# Interface changes in a nanobody designed against a TusA-related sulfurtransferase

The starting design was a nanobody (VHH) modelled with its CDR3 lying along a strand of the target, a TusA-related sulfurtransferase from Candidatus Planktophila limnetica. All structures and binding outcomes were computed, not measured.

Target sequence: MKEIDARGLRCPQPIIELSKEVTFMQAGDQVMLHSDDPATEPDLVAWSRMTGNVFDKKSKDLFVITKLSER

Starting design: QVQLVESGGGLVQAGGSLRLSCAASGFKSSRKIMYWYRQAPGKEREWVAAIISGDGKTRYADSVKGRFTISRDNAKNTVYLQMNSLKPEDTAVYYCNVLEVFDDGRSTTYWGQGTQVTVSA

A model of the two together, with the target as the first chain:
Amino acid sequence: MKEIDARGLRCPQPIIELSKEVTFMQAGDQVMLHSDDPATEPDLVAWSRMTGNVFDKKSKDLFVITKLSER
Amino acid sequence: QVQLVESGGGLVQAGGSLRLSCAASGFKSSRKIMYWYRQAPGKEREWVAAIISGDGKTRYADSVKGRFTISRDNAKNTVYLQMNSLKPEDTAVYYCNVLEVFDDGRSTTYWGQGTQVTVSA
Repeated sequence: MKEIDARGLRCPQPIIELSKEVTFMQAGDQVMLHSDDPATEPDLVAWSRMTGNVFDKKSKDLFVITKLSER
Repeated sequence: QVQLVESGGGLVQAGGSLRLSCAASGFKSSRKIMYWYRQAPGKEREWVAAIISGDGKTRYADSVKGRFTISRDNAKNTVYLQMNSLKPEDTAVYYCNVLEVFDDGRSTTYWGQGTQVTVSA
């Protein structure tokens, strides 16, 4: 599973880095996001609504993202 | 309580077939993505196949395309992996993996215990 280290980055940058990686993924693929910005979780909720992709919060600073969109 | 139970593994000669099953229970959401993974001795766990709940689309790793088929029976909450034209390099423990998806974009991942598949030359 690929990992994105976005620790130290702030909104909107963790989501921007995530979106760059997700663009090259296929539906069903997963990526791990490391982010210590408290805004990341609410940003992921909004991002999920806009994109159709989903996330699993594993810990305070760790999220597993699953691409469900075809684009 | 979510439970995933794999079955159908065993010993088979190269060129043979096996059908793996993963019986799932205890999920709260009807929207699920179902995967098969495998892990050979001394190797990292690798993705094999996926079936995406919404449109039923299937995806396969290149090493199994044309030989393996993932399917599901929603009435039985069971996902299958039909493995044809088996090769010794398919020898591994096969794991069922389910992503439960909720309406707010959150998800939760569950793993089965695994079932051994051994393909002899």

Residues are numbered sequentially along each chain, not by an antibody scheme. In CDR3, Gly105 and Ser107 formed backbone hydrogen bonds with target Phe55, Arg106 paired with target Glu41, Leu99 rested on target Thr66, and Val101 lay against target Val54 and Leu68. In CDR1, Ile33 and Tyr35 met target Leu68 and Gly28, respectively. In CDR2, Lys57 paired with target Glu70, and Arg59 hydrogen-bonded to target Gln26.

## R31I+R106G+S107A

Arg31 in CDR1 had grazed target Gly52 and Leu68, Arg106 had contacted target Glu41 and Phe55, and Ser107 target Val54 and Phe55. With these changes, binding was expected to decrease relative to the starting design. Ala107 kept the backbone bond, but Gly106 lost the salt bridge and most of its packing, probably the main cost.

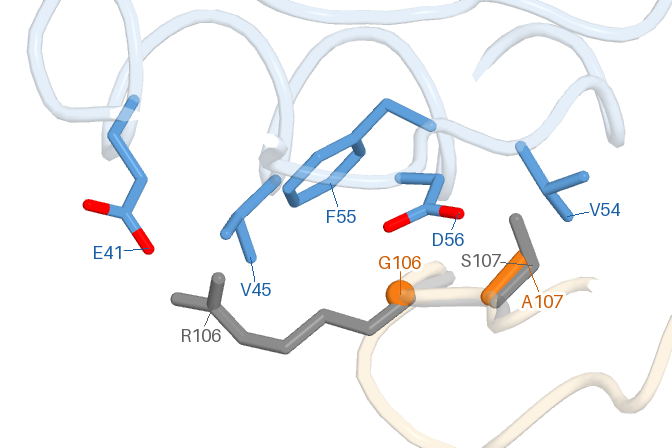
S107A and R106G near target Glu41, Val54 and Phe55, with old side chains gray, new ones orange and target residues blue. Here and below, any dashes link polar atoms that lie close in one sampled model; a bond that most other predictions lack is treated as absent in the text.

## L99I+S107L+T108N

Leu99 had rested on target Thr66 and Ser107 on target Val54, while Thr108 had brushed target Asp56. The variant was predicted to be strongly affinity-lowering. No reliable pose emerged; leucine may have been too bulky at 107, where the two backbones met.

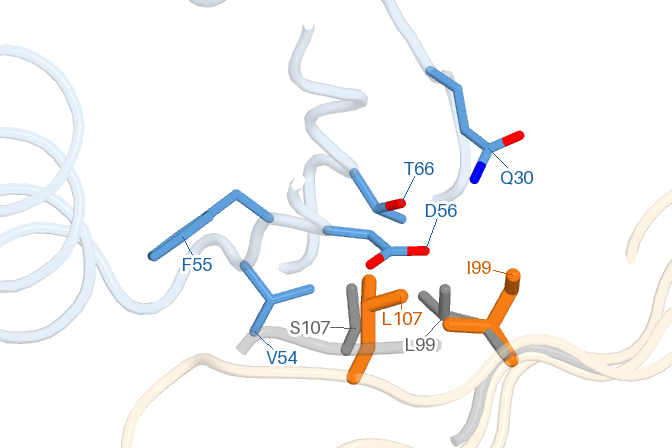
S107L and L99I near target Val54, Phe55 and Thr66.

## G105I+S107A+T109S

Gly105 had offered only its backbone bond, Ser107 had contacted target Val54 and Phe55, and Thr109 had grazed target Asp56 and Lys58. The changes were predicted to make the nanobody bind better and were carried forward.

Ile105 kept the backbone bond and added packing against target Phe55 and the target's helix residues Val45 and Ser48. Ala107 stayed paired with the strand, the Ser109 backbone bonded to target Asp56, and binder Tyr37 bonded to target Gln30. Burying the new hydrophobic side chain plausibly outweighed a few contacts lost elsewhere, although no change was tested alone.

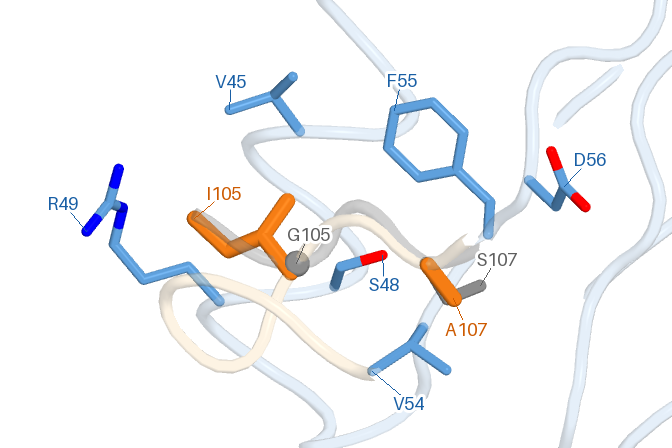
G105I and S107A near target Val45, Ser48, Val54 and Phe55.

## K57H+A107M+S109Y

Lys57 had paired with target Glu70, Ala107 had sat against target Val54, and Ser109 had bonded to target Asp56. Binding was expected to fall sharply relative to the best design so far. The complex could not be modelled confidently; crowding along the strand or loss of the salt bridge might explain this.

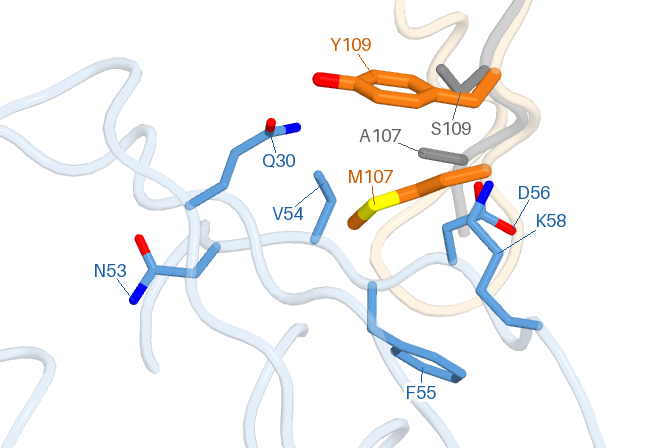
A107M and S109Y overlaid on the earlier pose, near target Val54, Phe55 and Asp56.

## Y35I+I52Y+I105T

Tyr35 had bonded to the backbone of target Gly28, Ile52 in CDR2 had touched target Ala27, and Ile105 had covered target Val45, Ser48 and Phe55. Modelling classed the variant as strongly affinity-lowering. Its placement was uncertain, but isoleucine lacks the tyrosine hydroxyl, and threonine offers less nonpolar surface, so both were plausible costs.

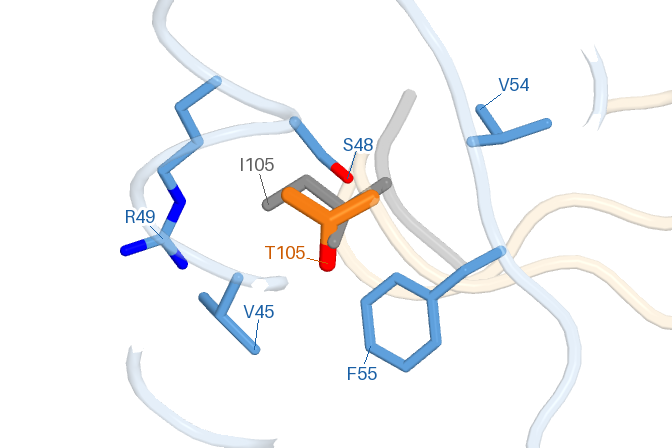
I105T near target Val45, Ser48 and Phe55.

## R106N+A107G

Arg106 had engaged target Glu41 and Phe55, and Ala107 target Val54 and Phe55. The pair was predicted to make the nanobody bind far worse. No dependable pose was found. Both side chains became shorter, probably reducing packing, and glycine may also have loosened the paired backbone.

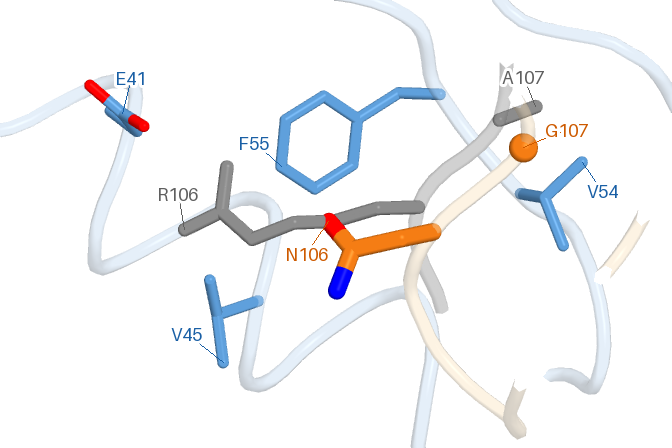
A107G and R106N near target Glu41, Val54 and Phe55.

## L99F+D104N+I105R

Leu99 had touched target Thr66, Asp104 had skimmed target Ser48, Asn53 and Val54, and Ile105 had lain between the target's helix and strand. With these changes, a large decrease in binding was expected. The pose was unresolved; a charged arginine may have been ill suited beside target Val45 and Phe55.

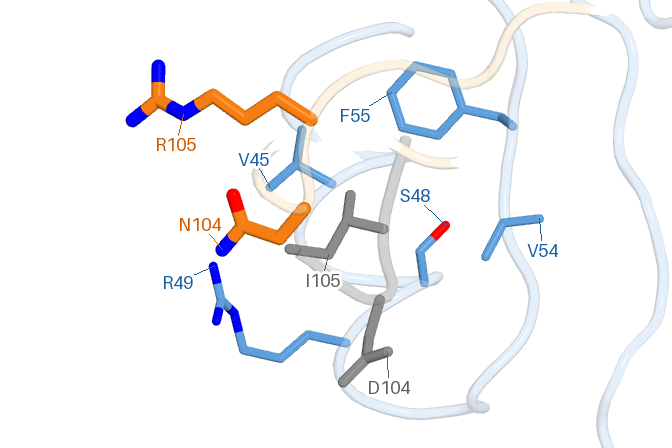
I105R and D104N overlaid on the earlier pose, near target Val45, Ser48, Arg49 and Phe55.

## L99Q+D104L+A107S

Leu99 and Ala107 had rested on target Thr66 and Val54, respectively, while Asp104 had made only glancing contact. The variant was computed to be strongly affinity-lowering and lacked a trustworthy pose. Because serine at 107 had been tolerated in the starting design, polar Gln99 or hydrophobic Leu104 seemed the likelier cause.

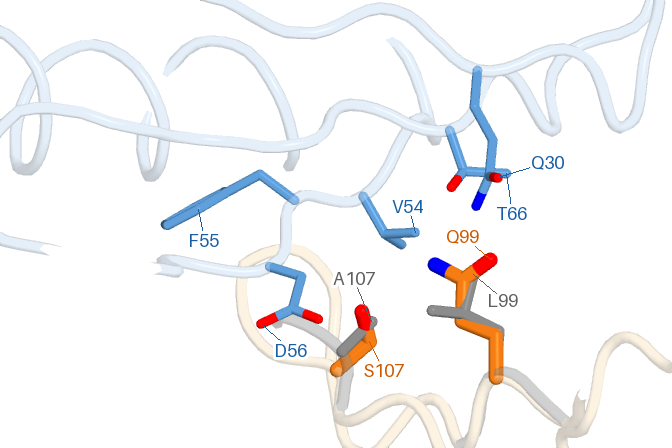
L99Q and A107S overlaid on the earlier pose, near target Val54, Phe55 and Thr66.

## Y35R+R59Y

Tyr35 had bonded to target Gly28. Arg59 by now lay against target Gln26, bonded to the backbone of target Ala27 and paired with target Asp29. The changes were predicted to make binding far worse. New contacts could not be assigned, but disruption of this polar network was a plausible reason.

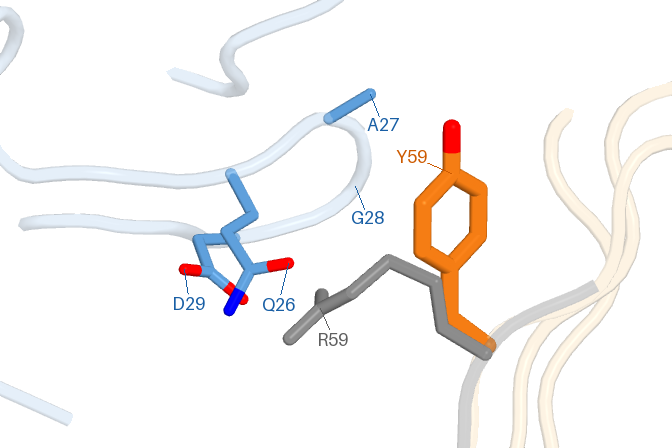
R59Y overlaid on the earlier pose, near target Gln26, Ala27 and Asp29.

## I33V+R106Y

Ile33 had leaned on target Leu68, and Arg106 had paired with target Glu41 while touching target Phe55. Binding was expected to increase relative to the best design so far, and both changes were kept.

Tyr106 packed against target Val45 and Phe55, whereas Val33 only grazed target Leu68. Arg59 regained a hydrogen bond to target Gln26, and Ser109 lost its bond to target Asp56. An aromatic ring extending the hydrophobic patch beside binder Ile105 may have been worth more than the salt bridge it replaced.

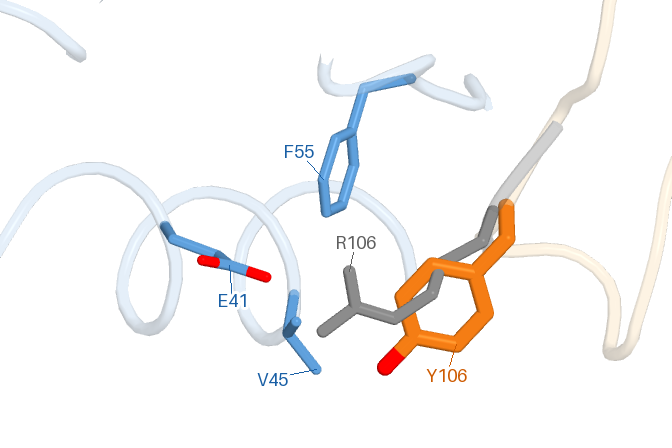
R106Y near target Glu41, Val45 and Phe55.

## Y35N+I52L+L99I

Tyr35, Ile52 and Leu99 had contacted target Gly28, Ala27 and Thr66, respectively. The variant was predicted to be strongly affinity-lowering. Asn35 made no lasting contact, Leu52 merely brushed target Leu68, and Ile99 met target Gln30 instead. All three original contacts disappeared, suggesting that reach and shape mattered even among chemically similar side chains.

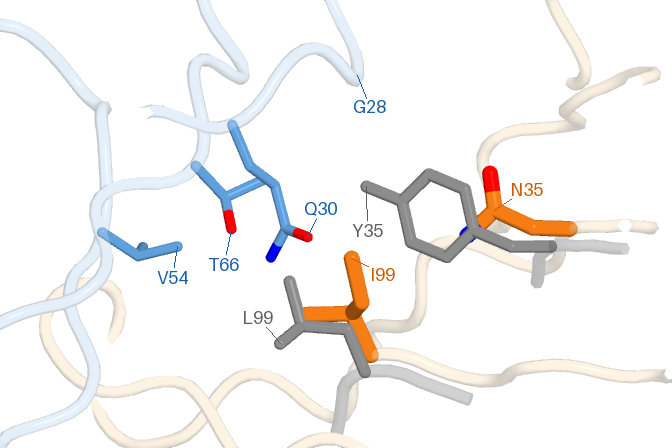
L99I and Y35N near target Gly28, Gln30 and Thr66.

## I52Q+L99M+A107S

Ile52, Leu99 and Ala107 had lain against target Ala27, Thr66 and Val54, respectively. In the prediction, these changes made the nanobody bind far worse. No credible pose resulted, so a penalty for adding polarity at two packing positions remained a conjecture.

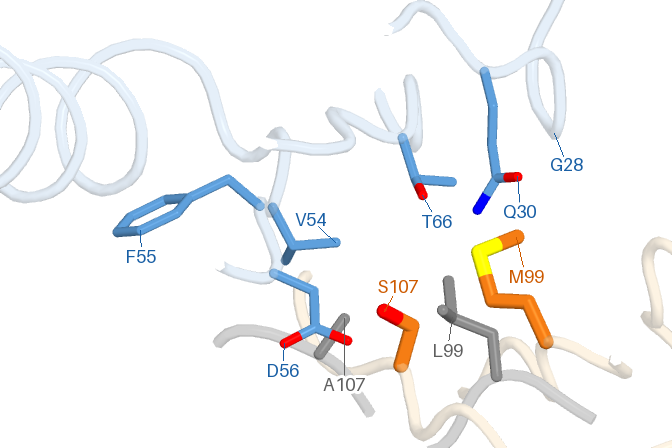
L99M and A107S near target Val54, Phe55 and Thr66.

## Y35P+R59S

Tyr35 and Arg59 had together held the target segment from Gln26 to Asp29. Once both were replaced, binding was expected to drop steeply. Pro35 had no stable contact, and Ser59 only touched target Ala27. Binder Trp47 settled against target Gln26 and Gly28, but this packing apparently could not replace the hydrogen bonds and salt bridge.

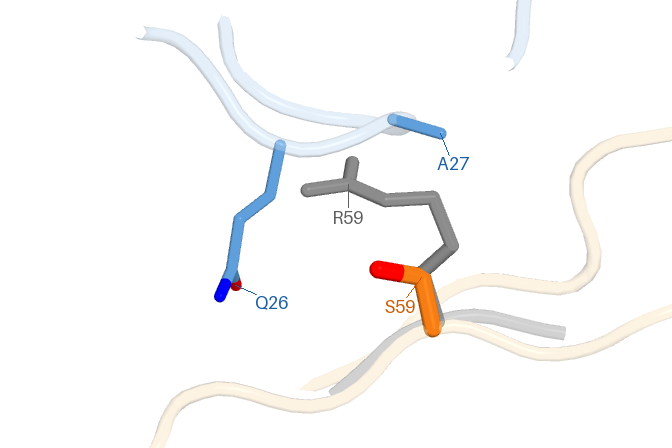
R59S near target Gln26 and Ala27, with the earlier binder overlaid on the new pose.

## R31I+R59L+D104E

Arg31 and Asp104 had scarcely met the target, whereas Arg59 had engaged target Gln26, Ala27 and Asp29. Modelling classed the variant as affinity-lowering. Ile31 had no steady partner and Glu104 remained peripheral. Leu59 lost the polar bonds, the likeliest cause, and binder Ile52 came away from target Ala27.

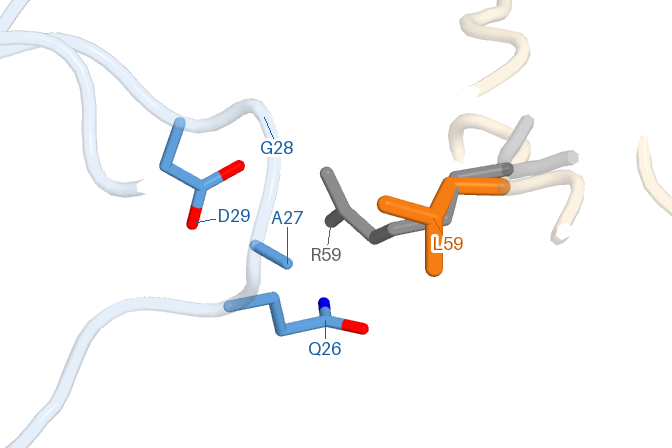
R59L near target Gln26, Ala27 and Asp29.

## R31L+R59E+A107W

Arg31 had been peripheral, Arg59 had paired with target Asp29, and Ala107 had fitted against target Val54. The changes were predicted to make binding far worse. The pose was unreliable, but Glu59 could have repelled target Asp29, and tryptophan probably crowded the paired backbones.

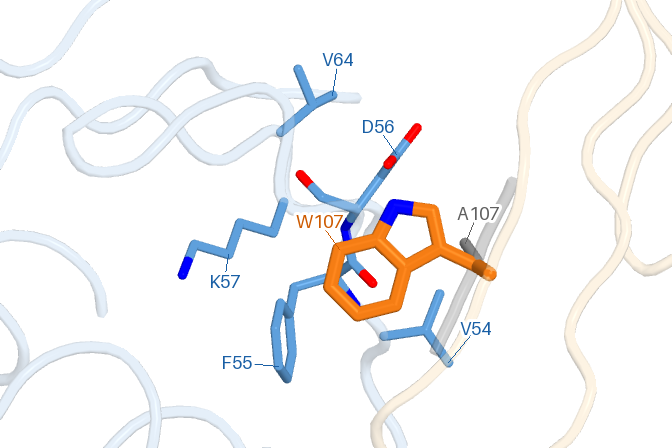
A107W overlaid on the earlier pose, near target Val54, Phe55 and Asp56.

## K28T+R31I+D55N

Lys28 in CDR1 and Asp55 in CDR2 had lacked steady contacts, and Arg31 had grazed target Gly52 and Leu68. Binding was expected to increase over the best design so far, and all three changes were carried forward.

Asn55 hydrogen-bonded to target Glu70, and binder Lys32 gained packing against target Leu68, while Thr28 and Ile31 had no lasting partners. Asp55 had sat near target Glu70 in the starting design, so exchanging a like charge for a neutral hydrogen-bond donor was a reasonable, though unisolated, explanation.

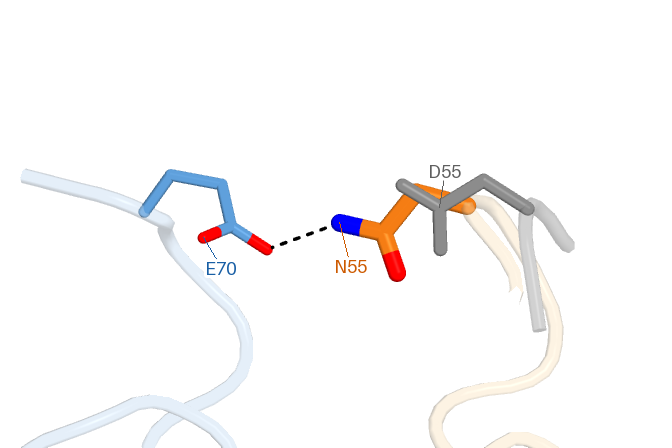
D55N near target Glu70.

## V101Y+S109G

Val101 had rested on target Val54, and Ser109 had brushed target Asp56. The variant was computed to be strongly affinity-lowering. It could not be placed with confidence; tyrosine may have overfilled the valine's space, or glycine may have made CDR3 too flexible.

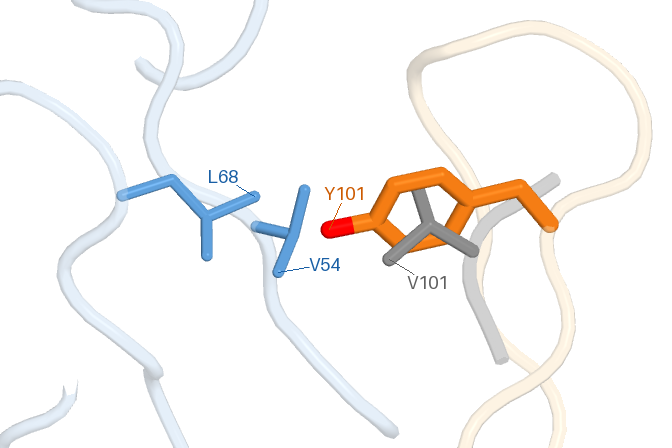
V101Y near target Val54 and Leu68.

## S53A+G54R+K57R

In CDR2, Ser53 and Gly54 had made no steady contact, while Lys57 had paired with target Glu70. The changes were predicted to leave binding about the same and were not kept. Arg54 and Arg57 both formed salt bridges with target Glu70; another partner for an already engaged carboxylate probably added little.

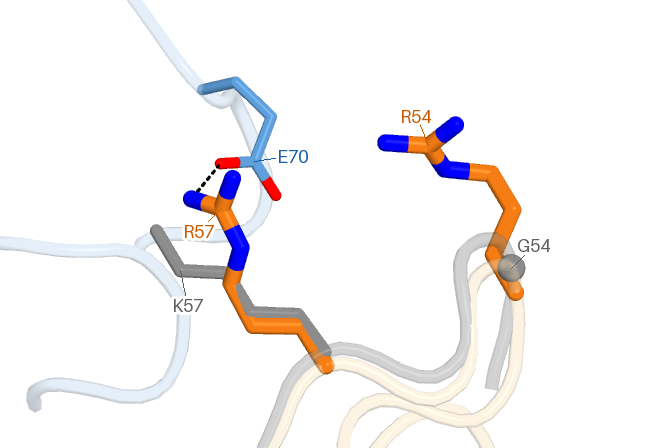
K57R and G54R near target Glu70.

## I105G+Y106R+A107V

Ile105 and Tyr106 had together covered target Val45, Ser48, Arg49 and Phe55, with Ala107 on target Val54. Binding was expected to decrease greatly relative to the best design so far. The backbone bonds survived, Arg106 paired with target Glu41, and Val107 touched more of the strand, but Lys57 lost its salt bridge. Packing against the target helix at Val45, Ser48 and Arg49 also vanished, probably the larger loss.

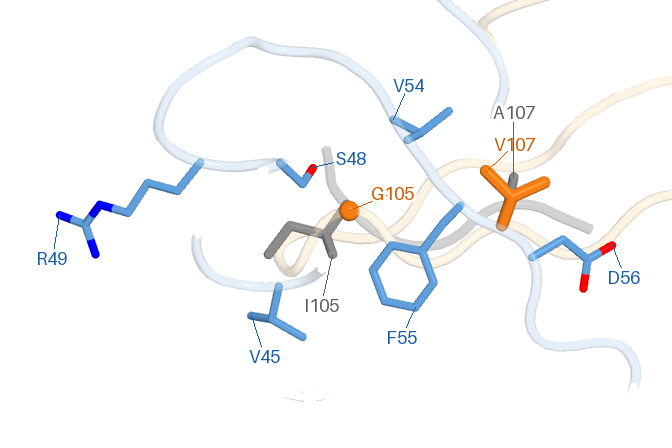
I105G and A107V near target Val45, Ser48, Val54 and Phe55.

## Final design: K28T+R31I+I33V+D55N+G105I+R106Y+S107A+T109S

The best design overall emerged from K28T+R31I+D55N. It was predicted to bind far better than the starting design, with a confidently modelled interface.

Final sequence: QVQLVESGGGLVQAGGSLRLSCAASGFTSSIKVMYWYRQAPGKEREWVAAIISGNGKTRYADSVKGRFTISRDNAKNTVYLQMNSLKPEDTAVYYCNVLEVFDDIYATSYWGQGTQVTVSA

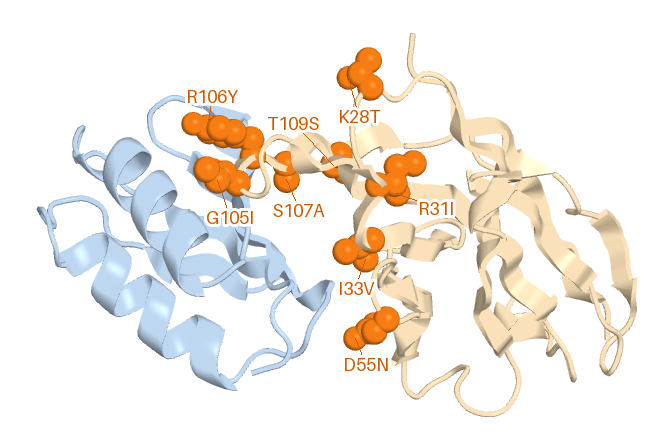
The whole final complex, with the target pale blue, the binder pale orange and side chains differing from the start as orange spheres.

The predictions favored a CDR3 whose backbone paired with target Phe55 at positions 105 and 107. They preferred hydrophobic Ile105 and aromatic Tyr106 over target Val45 and Phe55, a small alanine at 107, and retention of aliphatic Leu99 and Val101. Along the target segment from Gln26 to Asp29, they favored the long hydrogen-bonding side chains of Tyr35 and Arg59, with nonpolar Ile52 alongside. Near target Glu70, they favored a neutral donor at 55 and a positive residue at 57; extra positive charge brought no evident gain.

Designs with glycine or bulky residues at 107, polar residues at 105, or any replacement tried at 35, 52, 59, 99 or 101 were predicted to bind worse. Because changes always came in groups, these preferences for individual positions remain inferences.